The starting design is a nanobody that sits against a mostly helical face of its target, an anti-anti-sigma factor from Actinoplanes. All structures and binding effects here are computed, and only experiments could confirm them.

Target: MDFSIERDTDRAGKTTYLLLGGDFDRSAHRDLRRALKEAFSRARQGRVVLDMARVDELSSECVEVLLTGYTHALRGGHGYEVTNARGHVRLLLEATGLCPRREDDTLYAPVWLTGDVADAV

Starting nanobody: QVQLVESGGGSVQAGGSLRLSCAASGKTSDIIVNGWFRQAPGKEREGVAALFRRSGDTYYADSVKGRFTVSLDNAKNTVYLQMNSLKPEDTALYYCAALSVEAGGGRGYIASNYWGQGTQVTVSA

Co-folded model of the target and the binder:
């Protein structure tokens, strides 16, 4: 199963986009972790946005990577968003707390997703 | 499919220590994150600590960093929370939690969250 990770930075350099595509099975977790670490390094004080429009599958290993990425972003003061997820991938991400179920953006997840519970609740 | 049972709560004076245990049974092989939460009277439930099973990474709320340690004994399927230098502000009902993610047999993965019933920790001045 093939997957892709493309990085794109907006004109102002404030947002780093990761464009994810394909099937993120168990074997993809190392590359995904590396891409997230690089994206946060380049974003400095900015945001990292994951575009999931083309993602067909996420393994549990890749879900874990995304969860640790969110915890890293909170502690580093970065914005971190997951966008455009569809179908069962969106449902999975909602159930693990990586996507909000509501616009008020109350995350459903253990503390490691919220670092500072008062700000995340 | 996963049962979580906490133990180890109790009363202690400020500056003291407690160790909470969370024994897991059932289909524990799909757990990717173990966590500890707490809820004080009149407050929202808040996360305290998390342990990521594959990477071994751990994370803590700022209010407990340096004082609390989460750990896992795989052989016993038991997660611990060692709480040192306890403060009255740590008084709360403590819950262990687990996030499991498993393949659905066909396409897709299914996430499930499991919670224990909680164990009370009371820290007196």
């Amino acid at each position: 199963m093939d997957f892709s990770i493309e990085r794109d930075t907006d004109r102002a350099g404030k947002t780093t986009y990761l464009l994810l595509g394909g099937d993120f099975d168990r074997s993809a977790h190392r590359d995904l972790r590396r891409a997230l670490k690089e994206a946060f390094s380049r974003a400095r004080q900015g945001r990292v946005v994951l575009d999931m429009a083309r993602v067909d599958e996420l393994s549990s290993e890749c879900v874990e990577v995304l969860l640790t990425g969110y915890t890293h972003a909170l502690r580093g003061g970065h914005g971190y968003e997951v966008t455009n997820a569809r179908g069962h991938v969106r449902l999975l991400l909602e159930a693990t707390g990586l996507c909000p179920r509501r616009e008020d953006d109350t995350l459903y997840a253990p503390v490691w997703l919220t670092g500072d519970v008062a700000d995340a609740v | 499919q996963v049962q979580l049972v906490e133990s180890g709560g109790g009363s202690v004076q400020a500056g003291g220590s407690l160790r909470l245990s969370c024994a897991a049974s059932g289909k524990t092989s799909d757990i990717i994150v173990n966590g500890w939460f707490r809820q004080a009277p009149g407050k929202e439930r808040e996360g305290v600590a998390a342990l990521f099973r594959r990477s071994g990474d751990t994370y803590y709320a700022d209010s407990v960093k340096g004082r609390f340690t989460v750990s896992l004994d795989n052989a016993k399927n038991t997660v611990y929370l060692q709480m040192n230098s306890l403060k009255p502000e740590d008084t709360a009902l403590y819950y262990c939690a687990a996030l499991s993610v498993e393949a659905g047999g066909g396409r897709g993965y299914i996430a499930s969250n499991y919670w224990g019933q909680g164990t009370q920790v009371t820290v007196s001045a």

Numbering runs sequentially along each chain, without an antibody scheme. In CDR1, binder Ile32 rests on target Val63 and Glu64, and binder Val33 on target Trp112. In CDR2, Phe52 lies across target Glu64, Leu67 and Thr68, while Arg54 forms a salt bridge with target Glu61. In CDR3, Tyr109 covers target residues 57 to 59 and Leu92. Each variant is built on the best design so far, called the baseline.

Q: How do the binder edits I32K and R54H fare together?

A: The variant scores far below the baseline and is dropped. It yields no reliable pose, so its contacts are unknown. Lysine may bring an unwelcome charge beside target Val63, and histidine may lose the salt bridge to target Glu61.

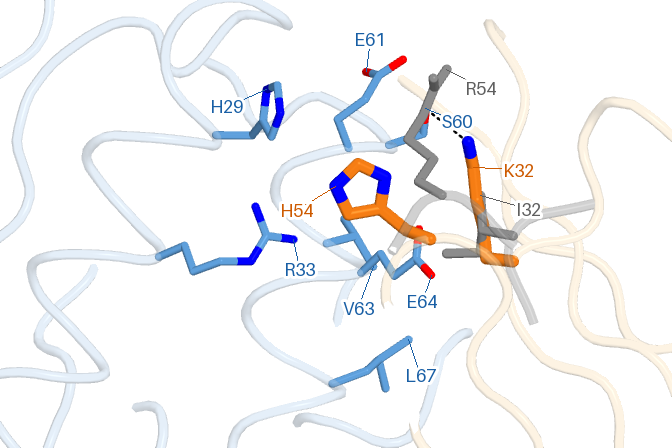
I32K and R54H, with old side chains gray, new ones orange and target residues, including Glu61, Val63 and Glu64, blue. Dashes in these pictures mark polar contacts in a single prediction; only those that persist from model to model count as bonds in the text.

Q: What about I32L with R53N?

A: This scores below the baseline, which stays. Leucine keeps isoleucine's contacts with target Val63 and Glu64, and binder residue 53 only grazes Glu64 either way. Binder Tyr109 loses target Glu57, but the contacts offer no clear explanation.

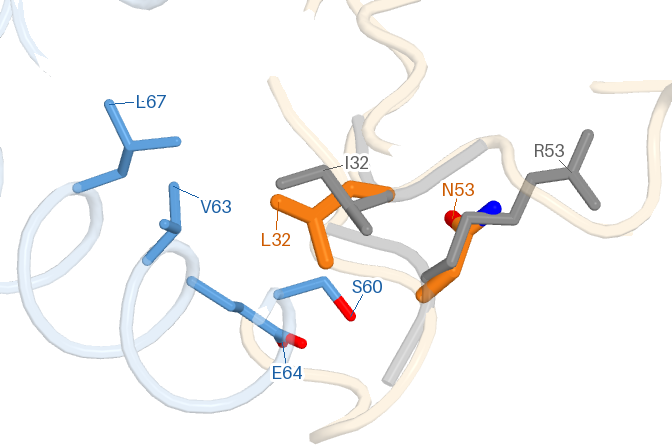
I32L and R53N near target Val63, Glu64 and Leu67.

Q: What happens with R53V and N113Y?

A: The pair scores above the baseline and is carried forward. Where binder Asn113 hardly reaches target Ala95, tyrosine hydrogen-bonds to that residue's backbone and lies against target Val111, Trp112 and Ala120. Binder Val53 gains a backbone hydrogen bond to target Glu64, while binder Ser55 loses its side-chain bond there. Covering a nonpolar patch with a ring plausibly helps, though neither edit is tested alone.

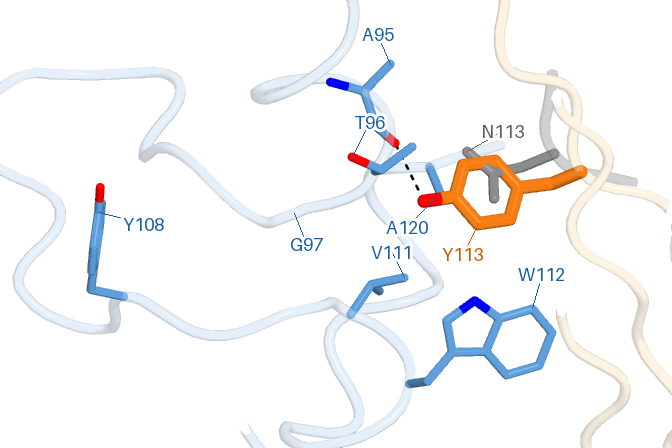
N113Y near target Ala95, Val111, Trp112 and Ala120.

Q: How does V33T with D57R compare?

A: It scores far below the baseline and is discarded. Threonine still meets target Trp112, but brings a hydroxyl to a nonpolar contact. Binder Arg57 leans on target Thr68, which aspartate only brushes, and comes close to target Arg33. Either the added polarity or repulsion between the arginines could be responsible.

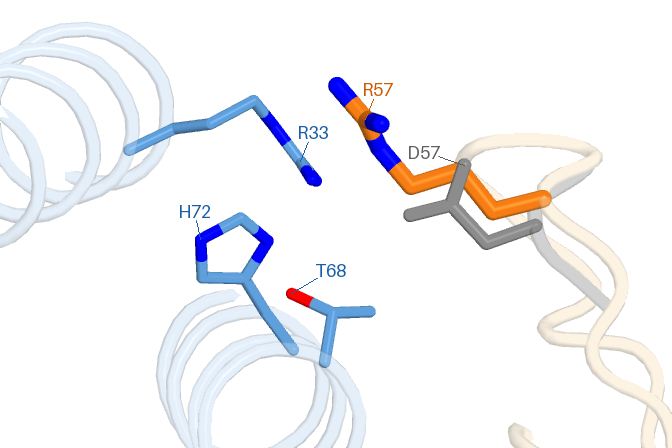
D57R near target Arg33, Thr68 and His72.

Q: What does L99M do alone?

A: It scores about level with the baseline, so leucine stays. Methionine keeps the contacts with target Thr96 and Trp112 and adds Leu67, while binder Ile32 loses target Val63. Either hydrophobic side chain seems acceptable here.

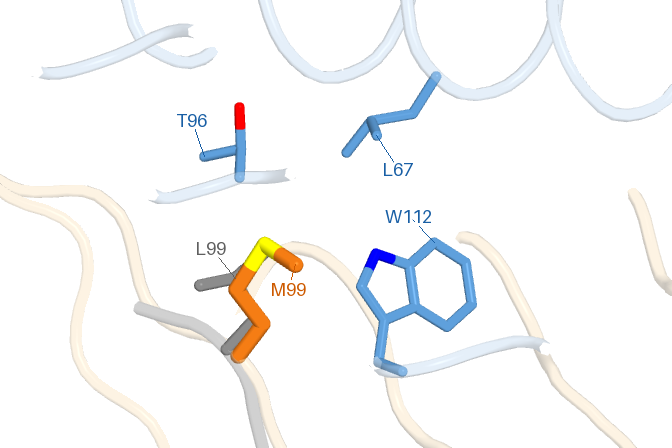
L99M near target Leu67, Thr96 and Trp112.

Q: And Y59D?

A: This edit scores above the baseline and is kept. In the baseline, the tyrosine rests on target Leu113. Aspartate instead meets target Thr71 and forms a salt bridge with target Arg75, whose hydrogen bond to the binder backbone shifts from Thr58 to Tyr60. Pairing opposite charges is the likely benefit.

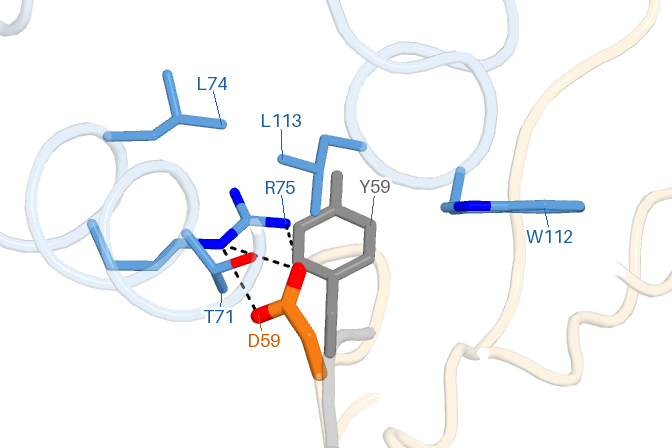
Y59D near target Thr71, Arg75 and Leu113.

Q: What follows from V33A with G108S?

A: The variant scores below the baseline and is set aside. Alanine still touches target Trp112, with less surface to offer. Serine sits against target His88, which glycine only skims, and binder Arg107 gains bonds to target Asp23 and His88. However, binder Tyr60 and Tyr109 lose target Arg75 and Glu57, respectively. Those losses or the smaller side chain at 33 may outweigh the gains.

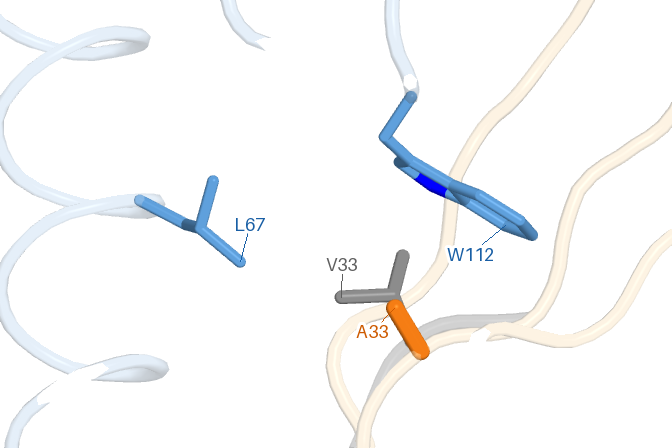
V33A near target Leu67 and Trp112.

Q: How do F52Y and V101R fare?

A: Together they score far below the baseline, and neither is kept. The complex cannot be placed with confidence. Binder Phe52 normally lies on target Glu64, Leu67 and Thr68, and binder Val101 on target Ser60, so an extra hydroxyl or a long charged chain may not fit.

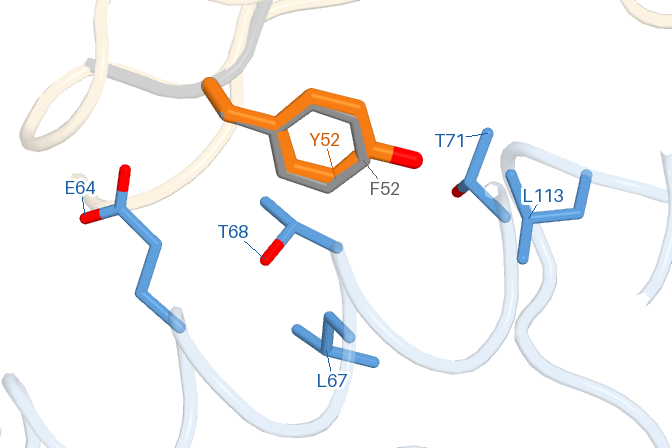
F52Y, laid onto the earlier design's pose, near target Glu64, Leu67 and Thr68.

Q: What is the effect of D57F with Y113R?

A: The result scores below the baseline, which stands. Phenylalanine reaches target Thr68, Thr71 and His72, where aspartate makes little contact. Binder Arg113 retains tyrosine's contacts with target Ala95 and Val111 but sits near target Arg101. Repulsion there may outweigh the added packing, though the two edits cannot be separated.

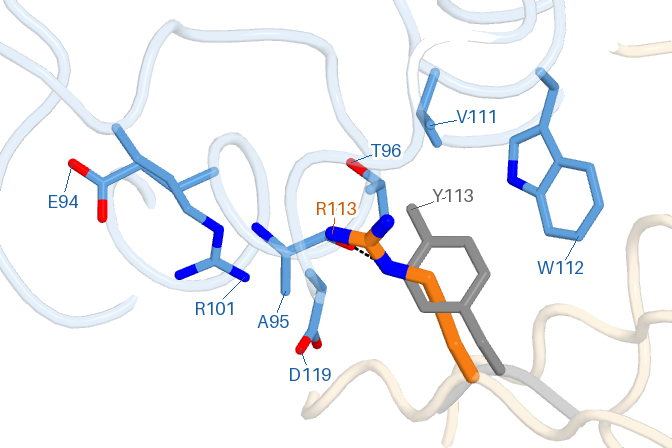
Y113R near target Ala95, Arg101 and Val111.

Q: What if V53R and D59Y restore two starting residues?

A: This scores below the baseline, so Val53 and Asp59 remain. Binder residue 53 keeps its backbone bond to target Glu64, which therefore does not require valine. Binder Tyr59 touches target Thr71, Leu113 and Thr114 but gives up the salt bridge to Arg75. That is the likelier cost, given the result for Y59D alone.

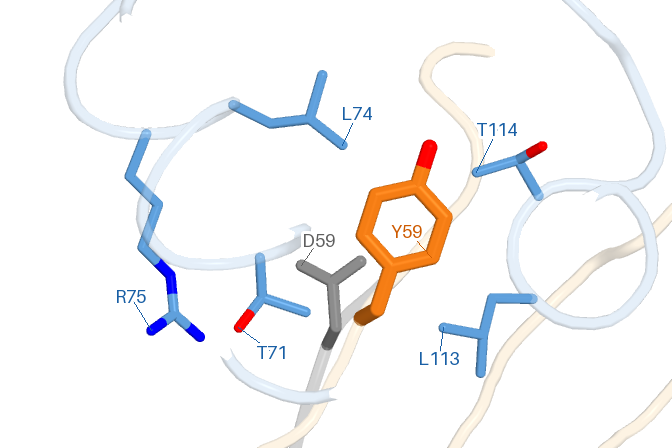
D59Y near target Thr71, Arg75, Leu113 and Thr114.

Q: How does Y109N compare?

A: It scores about even with the baseline and is not adopted. Tyrosine spreads over target residues 57 to 60 and Leu92, whereas asparagine hydrogen-bonds to the backbone of target Leu58. A well-placed polar bond apparently can stand in for broad ring contact.

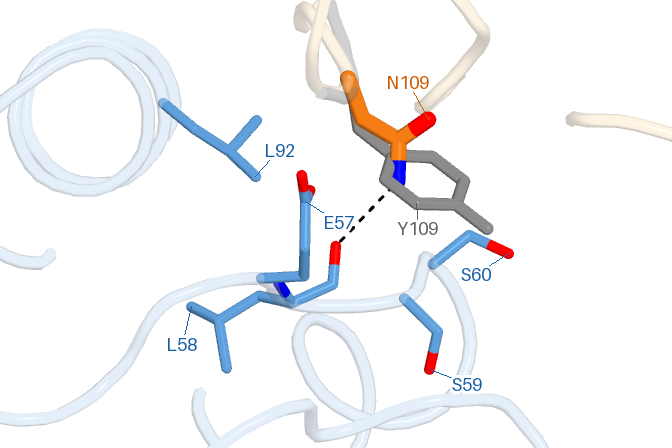
Y109N near target Glu57, Leu58, Ser59 and Leu92.

Q: What about R54K with A111Y?

A: The pair scores far below the baseline and is dropped. No dependable pose emerges. Lysine keeps the charge but may not match arginine's reach to target Glu61. Binder Ala111 lies at the edge of contact with target Leu92, Ala95 and Thr96, in a space that may be too small for tyrosine.

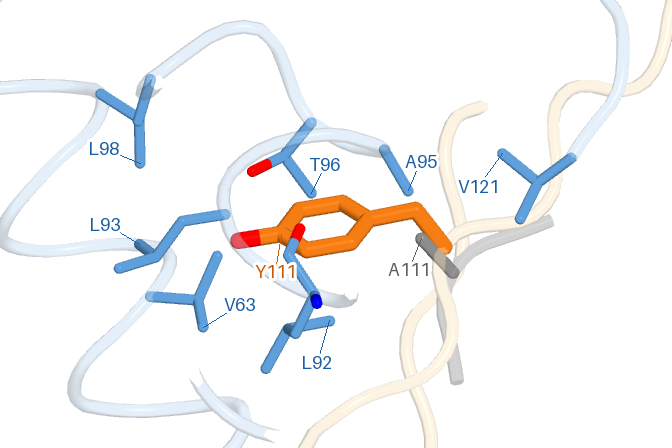
A111Y, laid onto the earlier design's pose, near target Leu92, Ala95 and Thr96.

Q: What does G35Y change?

A: The variant scores much the same as the baseline, and glycine stays. Tyrosine turns a marginal contact with target Trp112 into a full one, and binder Asp62 gains a salt bridge to target Arg75. Binder Val33 loses Trp112, however, so the changes may cancel.

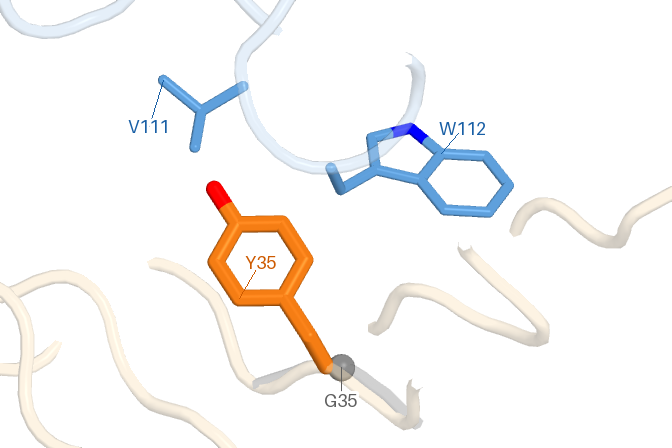
G35Y near target Val111 and Trp112.

Q: And S55A?

A: It scores roughly level with the baseline, leaving serine in place. Both residues hydrogen-bond to target Glu64 through their backbone, which is probably why the hydroxyl is dispensable in this design.

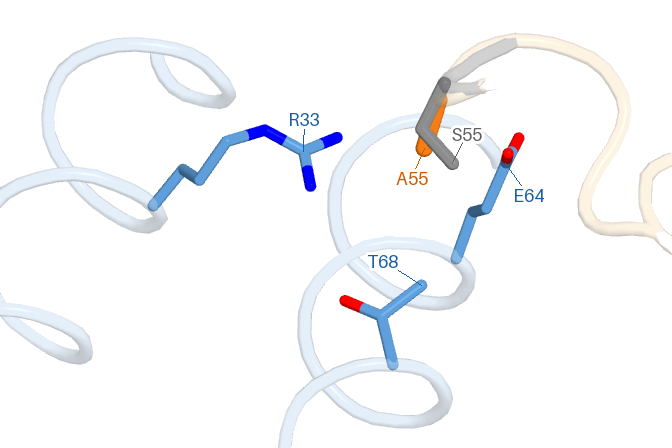
S55A near target Arg33, Glu64 and Thr68.

Q: How do D59A and Y109W fare?

A: They score far below the baseline and are discarded. Alanine touches target Leu113 but forfeits Thr71 and the salt bridge to Arg75. Tryptophan bonds to the backbone of target Leu58 and keeps Ser59, Ser60 and Leu92, losing Glu57. The missing charge pair fits the other results at binder position 59, although the bulkier ring may contribute.

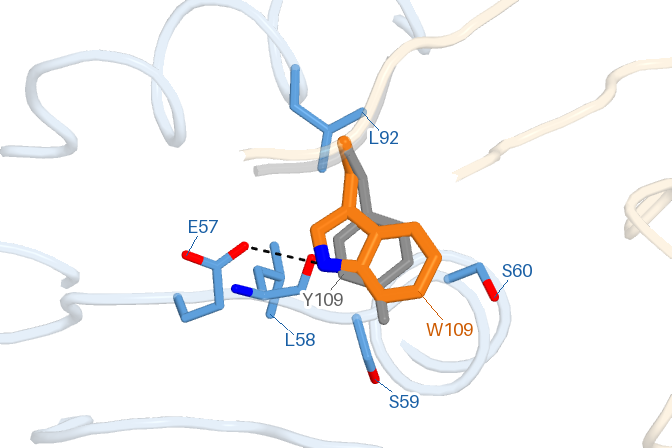
Y109W near target Leu58, Ser59, Ser60 and Leu92.

Q: What happens with R54Y and Y109N?

A: The variant scores above the baseline and replaces it. Binder Tyr54 gives up the salt bridge to target Glu61 but keeps arginine's other contacts with Glu61 and Glu64, and adds packing and a hydrogen bond to target Ser60. Binder Asn109 again trades ring contacts for a bond to the target Leu58 backbone, and binder Ser55 regains its side-chain bond to target Glu64. Since Y109N alone makes little difference, R54Y probably supplies the gain, at least in this pairing.

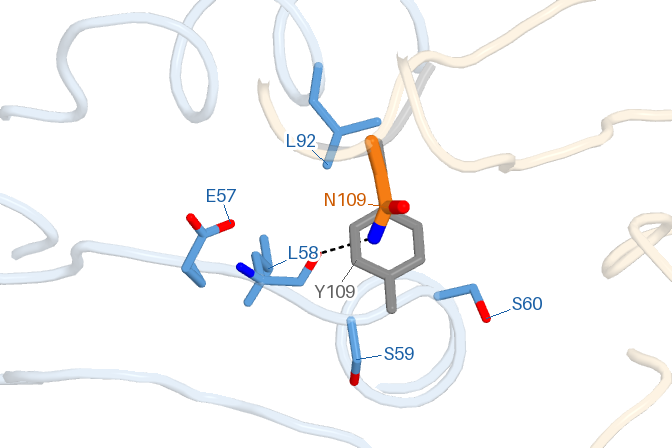
Y109N near target Leu58, Ser59, Ser60 and Leu92.

The best design overall carries R53V, R54Y, Y59D, Y109N and N113Y. It scores far above the start, and its interface is predicted with confidence.

Final nanobody: QVQLVESGGGSVQAGGSLRLSCAASGKTSDIIVNGWFRQAPGKEREGVAALFVYSGDTDYADSVKGRFTVSLDNAKNTVYLQMNSLKPEDTALYYCAALSVEAGGGRGNIASYYWGQGTQVTVSA

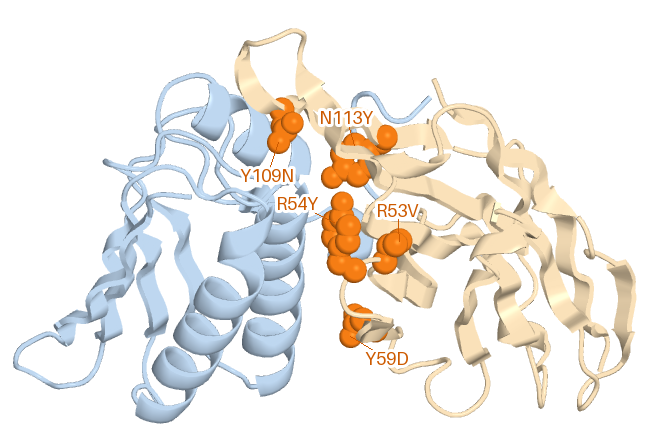
The final complex, with the target pale blue, the binder pale orange and side chains that differ from the start as orange spheres.

Along the target's helical stretch from Ser60 to Arg75, the predictions favor a binder with Ile32 and Phe52 for nonpolar packing, Tyr54 to reach target Ser60, and a CDR2 backbone that hydrogen-bonds to target Glu64. The clearest single preference is for aspartate at binder position 59, opposite target Arg75.

Around target Val111 and Trp112, they favor hydrophobic cover from binder Val33, Phe37, Ala50 and Leu99, together with Tyr113, which also bonds to the target Ala95 backbone. There is some freedom: binder position 99 accepts methionine, 55 accepts alanine, and 109 takes tyrosine or asparagine.

The predictions disfavor removing the negative charge at binder position 59. Less certainly, because these edits come in pairs, they disfavor positive charges near target Arg33 or Arg101, charged residues at binder positions 32 and 101, a smaller or more polar residue at binder position 33, and extra bulk at binder positions 52 and 111.